# A nanobody against the helical face of a DUF4351 protein

The starting design is a nanobody that lies across a helical surface of a DUF4351 domain-containing protein from Archangiaceae, making contact through all three CDR loops and the neighboring framework.

Target sequence: MRSYGEELIEQGRQQGLEQGLVRGREEGLARGRAESLLRILALRGIHVEEGARQRILDCTDVDTLDGWFDRALQATTLSEVLDGGAHASRRKDS

Starting nanobody: QVQLQESGGGLVQAGGSLRLSCAASGSVSSIEVAGWYRQAPGKQREFVAISDSRVASYAGSVKGRFTISRDNAKNTVYLQMNSLEPEDTAVYYCNVLVDGQLYWGQGTQVTVSA

Both chains are numbered sequentially, so the nanobody positions follow no antibody convention. CDR1 rests on the target's I40, F69 and L73, CDR2 reaches its D70 and Q74, and CDR3 joins the framework over its R39 and L43.

All structures and outcomes here come from prediction, with each edit judged by the modelled interface and nothing measured. Every variant is built on and compared with the best design so far, called the template. Edited positions always belong to the nanobody.

## Nonpolar contacts and the CDR3 rim

The first edit is I50N in CDR2, where isoleucine lies against the target's I40, R44 and L73. The variant ranks worse. The model finds no reliable pose, plausibly because a polar amide suits this largely nonpolar patch poorly.

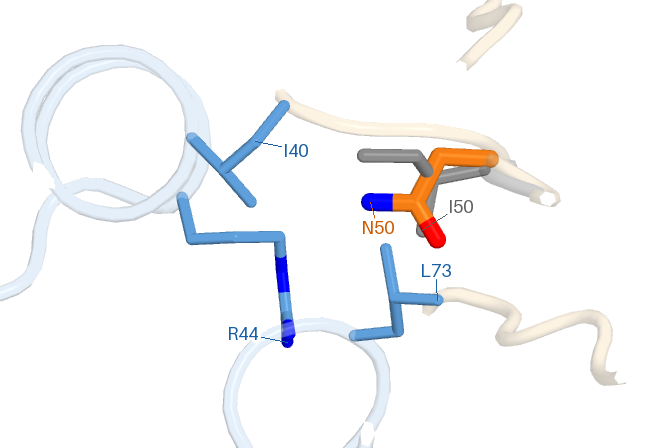
I50N overlaid on the template's pose near target I40, R44 and L73, with the old side chain gray, the new one orange and target residues blue. Only one of the repeated predictions is pictured each time, with dashes for its possible hydrogen bonds; the discussion ignores those that don't recur across predictions.

L97S changes a CDR3 leucine that only grazes the target's S36, R39 and F69. It is predicted to bind more weakly. With no dependable pose to inspect, one can only infer that the leucine contributes more than its light contacts suggest.

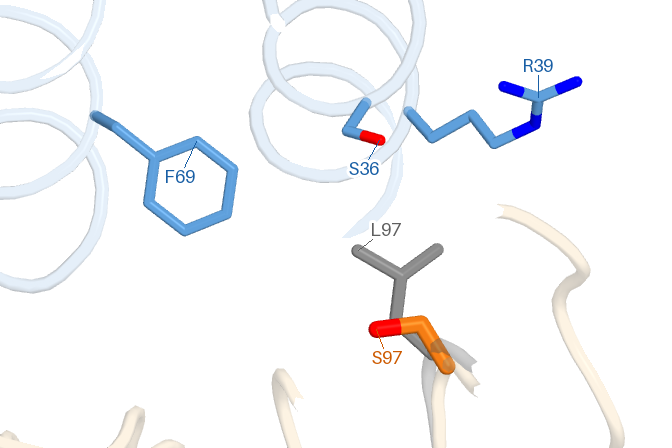
L97S overlaid on the template's pose, with target S36, R39 and F69.

G100N adds a side chain to a CDR3 glycine whose backbone hydrogen-bonds to the target's R39. The ranking is essentially unchanged, and the edit is not kept. Asparagine preserves that bond, leans on target G32 and hydrogen-bonds to S36, so there is room here, although the added contacts bring no evident benefit.

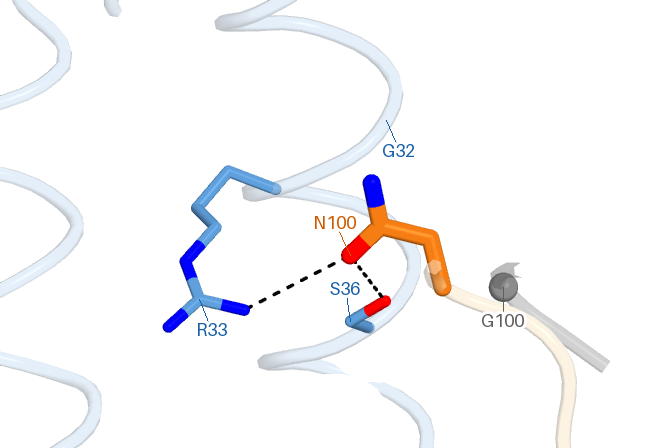
G100N beside target G32, R33 and S36.

At the base of CDR3, N95D replaces an asparagine resting on the target's L43. The calculation disfavors it and cannot place the nanobody with confidence. The two side chains have nearly the same shape, so the likely cost is a charge held against leucine.

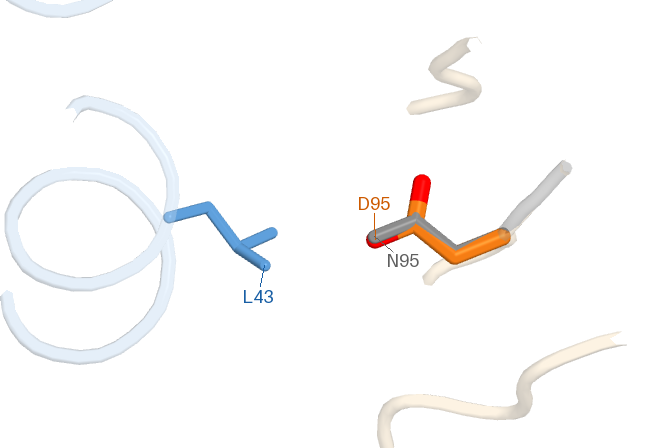
N95D overlaid on the template's pose, next to target L43.

G100K returns to the glycine that bonds to target R39. This variant ranks worse, and its pose is uncertain. A long, positive side chain may be unwelcome near the target's R33 and R39.

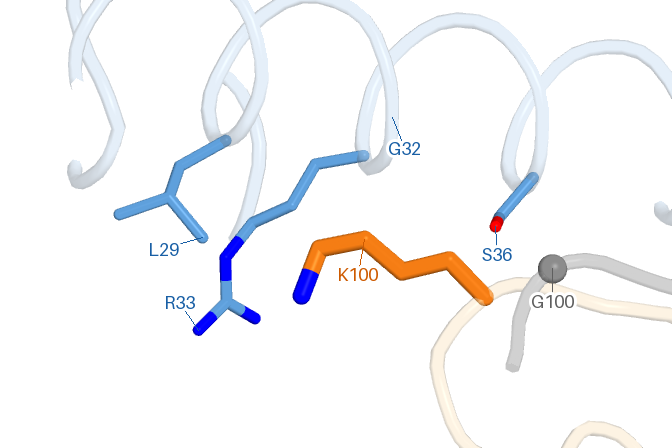
G100K with target L29, G32, R33 and S36.

I50L and N95S come together, altering the isoleucine on target I40, R44 and L73 and the asparagine on L43. Predicted binding is weaker. No trustworthy pose emerges, and either the changed branching at 50 or the shorter side chain at 95 could be responsible. The starting design remains the template.

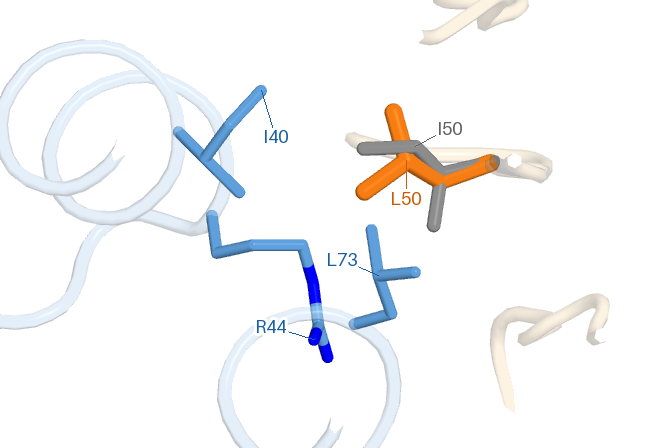
I50L overlaid on the template's pose, with target I40, R44 and L73.

## Beside target D70 and G32

D52S removes a CDR2 aspartate that touches the target's L73 and sits close to its D70. The variant is favored and becomes the template. Serine only brushes L73, so the gain probably comes from relieving repulsion between the carboxylates.

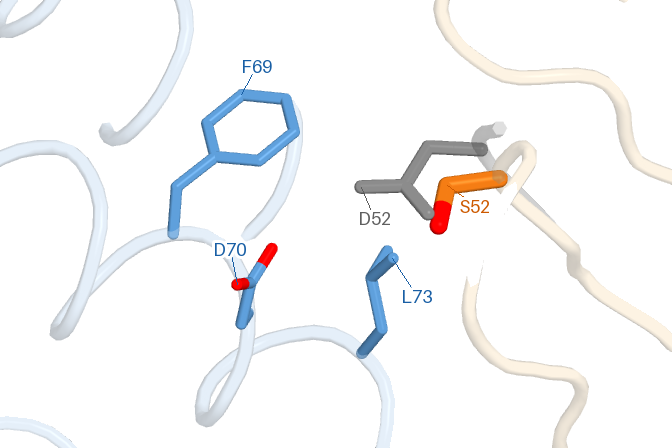
D52S near target F69, D70 and L73.

G100H puts a ring on the glycine whose backbone meets target R39. It is predicted to bind more tightly and is carried forward. Like asparagine, histidine keeps the R39 bond, rests on target G32 and hydrogen-bonds to S36, but it also bonds to the backbone of G32. That extra bond and the fit of a flat, mostly neutral ring over glycine may explain the difference, though asparagine was tried on an earlier template.

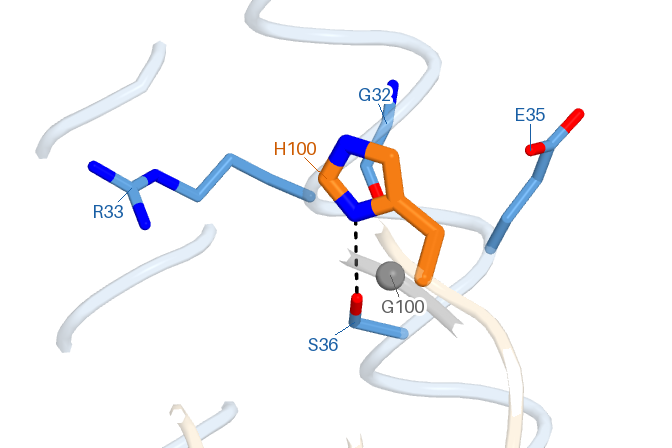
G100H with target G32, R33, E35 and S36.

The next variant combines V55Q, at a CDR2 valine lying on target L73 and Q74, with N95W, at the asparagine on L43. It ranks worse. Yet Q55 hydrogen-bonds to the target's Q74 and D70 backbone, W95 covers its I40 and L43, and the nanobody's I50 and A56 gain contacts too. The nanobody's L97, however, leaves target F69. Perhaps tryptophan disturbs the nearby packing, but the edits cannot be separated.

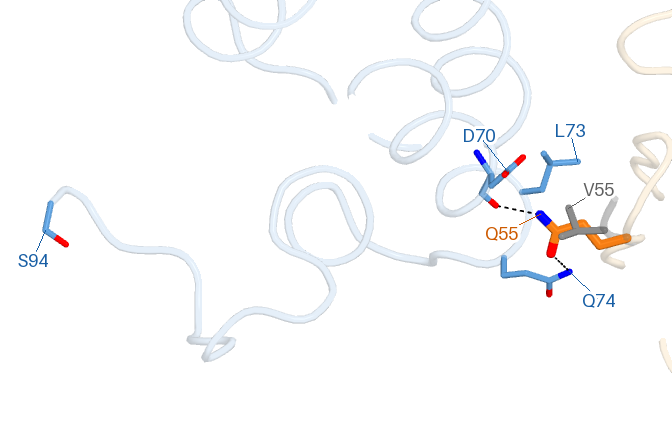
V55Q with target D70, L73, Q74 and S94.

V55I changes the same valine, this time alongside A56T, at an alanine that scarcely reaches target Q74. The calculation favors the pair, and both enter the template. I55 extends over the target's D70 as well as L73 and Q74, while T56 makes no persistent contact. Fuller packing by isoleucine is a plausible reason, although threonine could help indirectly by shaping the loop.

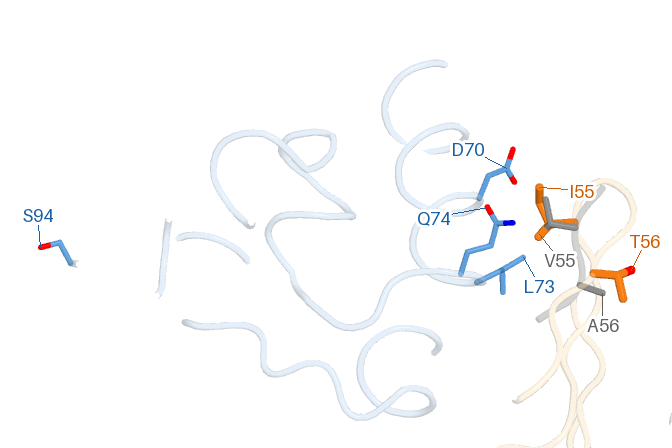
V55I and A56T with target D70, L73, Q74 and S94.

## Around target I40, F69 and L73

V33F enlarges the CDR1 valine seated on the target's I40, F69 and L73. Predicted binding is much weaker. The ring touches target I40 and L43 but has given up F69 and L73, and the nanobody's L97 loses I40. Phenylalanine seems too large for the valine's place.

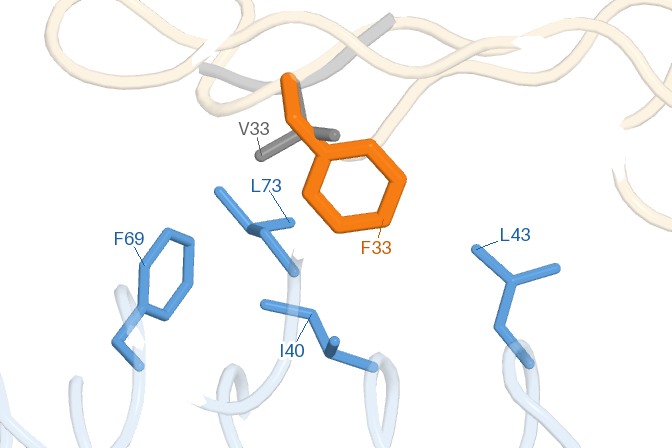
V33F with target I40, L43, F69 and L73, the old binder overlaid on the new pose.

S52A and I55T alter the serine that skims target L73 and the isoleucine on D70, L73 and Q74. Together they are strongly disfavored. Alanine touches as lightly as serine, threonine no longer reaches D70, and framework Y37 loses a hydrogen bond to the target's L43 backbone. Reduced packing at 55 is a reasonable suspect, but loss of the serine hydroxyl may also matter.

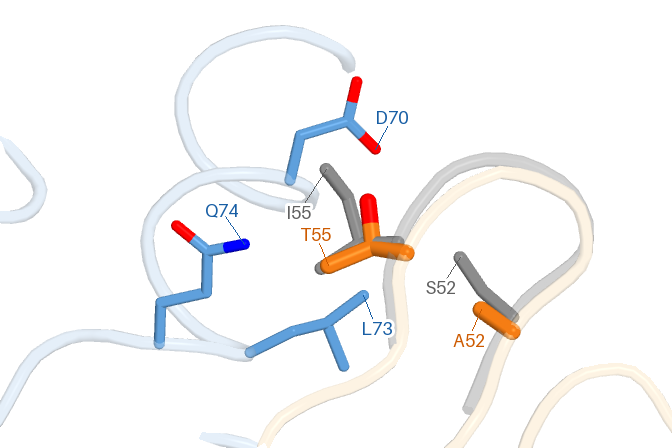
S52A and I55T near target D70, L73 and Q74.

L97Y replaces a leucine that by now nestles among the target's S36, R39, I40 and F69. It ranks far worse. The pose is unreliable, and a bulky, rigid phenol probably fits badly in so enclosed a site.

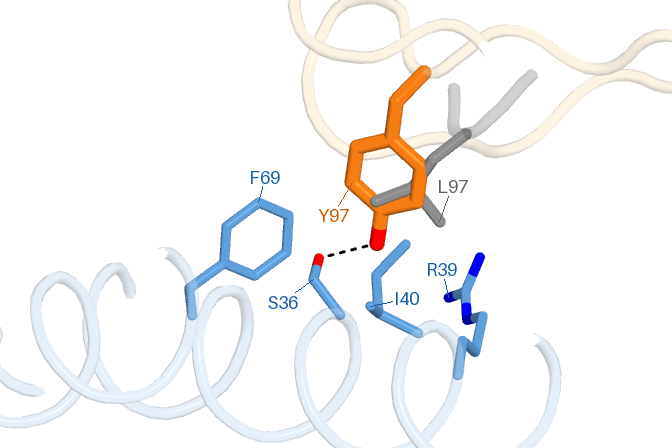
L97Y with target S36, R39, I40 and F69.

V33T, at the valine on target I40, F69 and L73, is paired with S57N, at a CDR2 serine now only lightly touching L73 and Q74. The variant is predicted to bind more tightly and becomes the template. Threonine, close to valine in shape, keeps I40 and F69 but releases L73. N57 hydrogen-bonds to the L73 backbone and rests on Q74, as serine did at the start, and the nanobody's E32 gains a bond to target S36. These polar links may account for the gain, with neither edit tested alone.

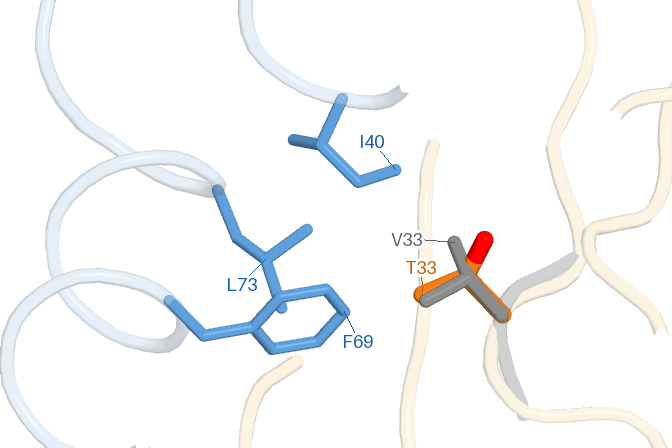
V33T with target I40, F69 and L73.

## CDR3 along the target helix

L97F and L102H change the leucine among target S36, R39, I40 and F69 and a second CDR3 leucine lying on L43. The pair is heavily disfavored, and the model settles on no convincing pose. Crowding at 97, added polarity at 102, or both could be the cause.

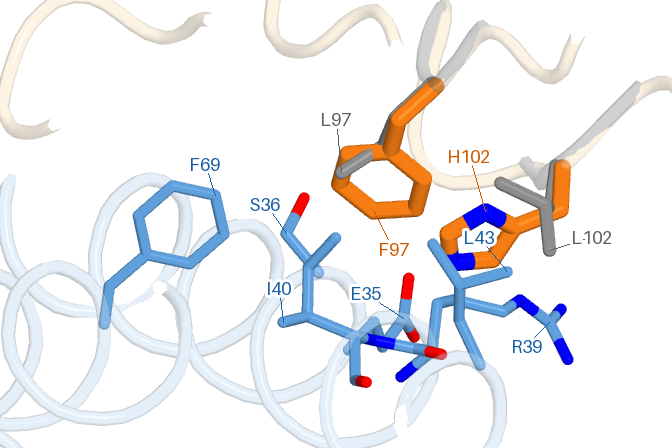
L97F and L102H overlaid on the template's pose, with target E35, S36, R39, I40, L43 and F69.

L102N edits only the leucine on target L43. It is predicted to bind much more weakly. Again there is no reliable pose, but the result suggests that L43 needs a nonpolar partner at this position.

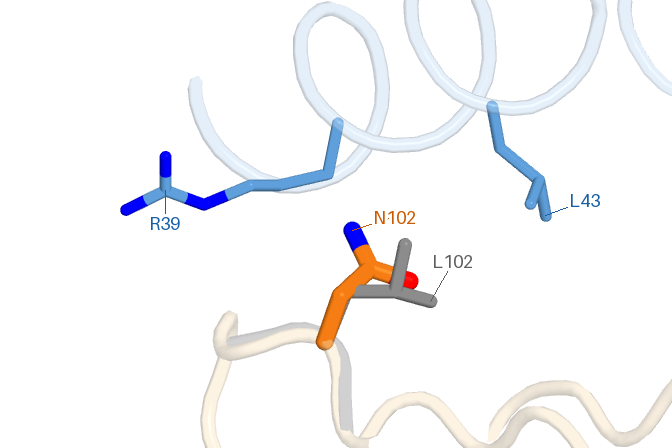
L102N overlaid on the template's pose, near target R39 and L43.

V98I changes a valine with no lasting target contact, while H100L replaces the histidine bonded to target G32, S36 and R39. This variant ranks far worse. I98 still makes no steady contact. L100 retains the G32 packing and the backbone bond to R39 but cannot form side-chain hydrogen bonds. The nanobody's E32 and L97 also lose target S36, and Y37 loses its bond to L43. The lost histidine bonds are the likelier cause, though V98I is not excluded.

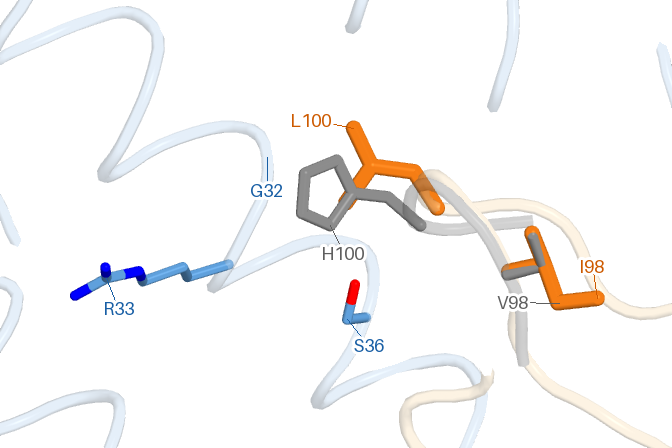
H100L and V98I with target G32, R33 and S36, the old binder overlaid on the new pose.

L97F is then tried alone, at the leucine among target S36, R39, I40 and F69. It ranks worse, though less severely than with L102H, implying that the histidine added a penalty. The ring trades R39 for L43, and the nanobody's I50 and H100 gain contacts, but its T33 loses target I40 and the E32 and Y37 hydrogen bonds disappear. The larger side chain appears to fit only by shifting its neighbors.

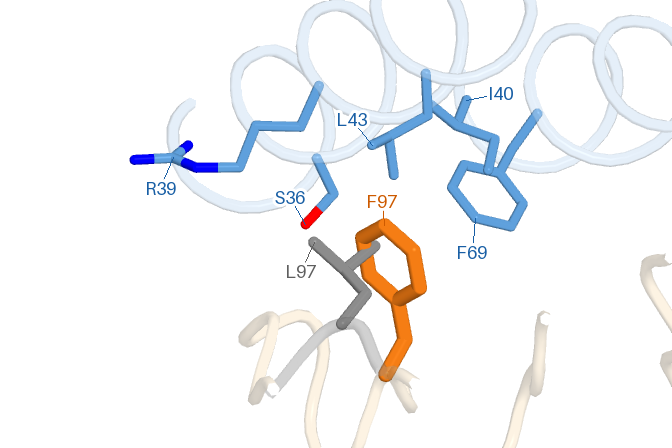
L97F with target S36, R39, I40, L43 and F69.

## The assembled interface

The best design carries V33T, D52S, V55I, A56T, S57N and G100H. It ranks far better than the start, and its interface is predicted with confidence.

Final nanobody: QVQLQESGGGLVQAGGSLRLSCAASGSVSSIETAGWYRQAPGKQREFVAISSSRITNYAGSVKGRFTISRDNAKNTVYLQMNSLEPEDTAVYYCNVLVDHQLYWGQGTQVTVSA

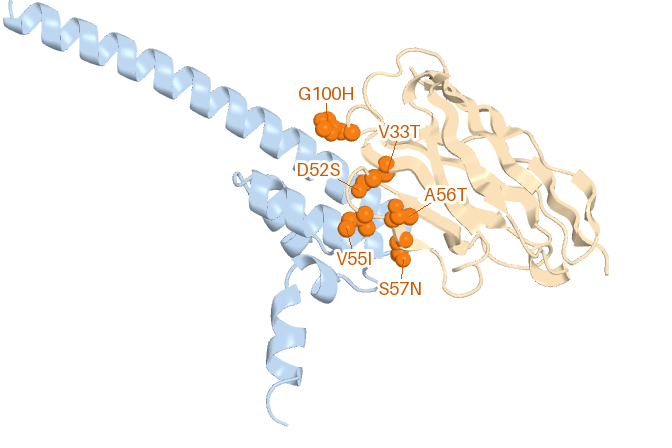
The final complex, with the target pale blue, the nanobody pale orange and the side chains changed from the start shown as orange spheres.

Against this target, the predictions favor a closely fitted nonpolar center with polar contacts around it. The target's I40 and F69 are best met by leucine at 97 and a small branched residue at 33. Its L43 is covered by the nanobody's L102, Y37, W104 and uncharged N95, while isoleucines at 50 and 55 lie over its L73.

At the edges, the calculation favors histidine at 100, bonding to target G32 and S36, and neutral serine at 52, near the salt bridge between nanobody R54 and target D70. The best design also uses N57 to bond to the target's L73 backbone and E32 to reach its S36.

The predictions argue against aromatic bulk at 33 or 97, small polar replacements at 50, 97 or 102, negative charge at 52 or 95, and lysine at 100. New contacts alone are a poor guide, since several variants gain some while losing established ones and rank worse.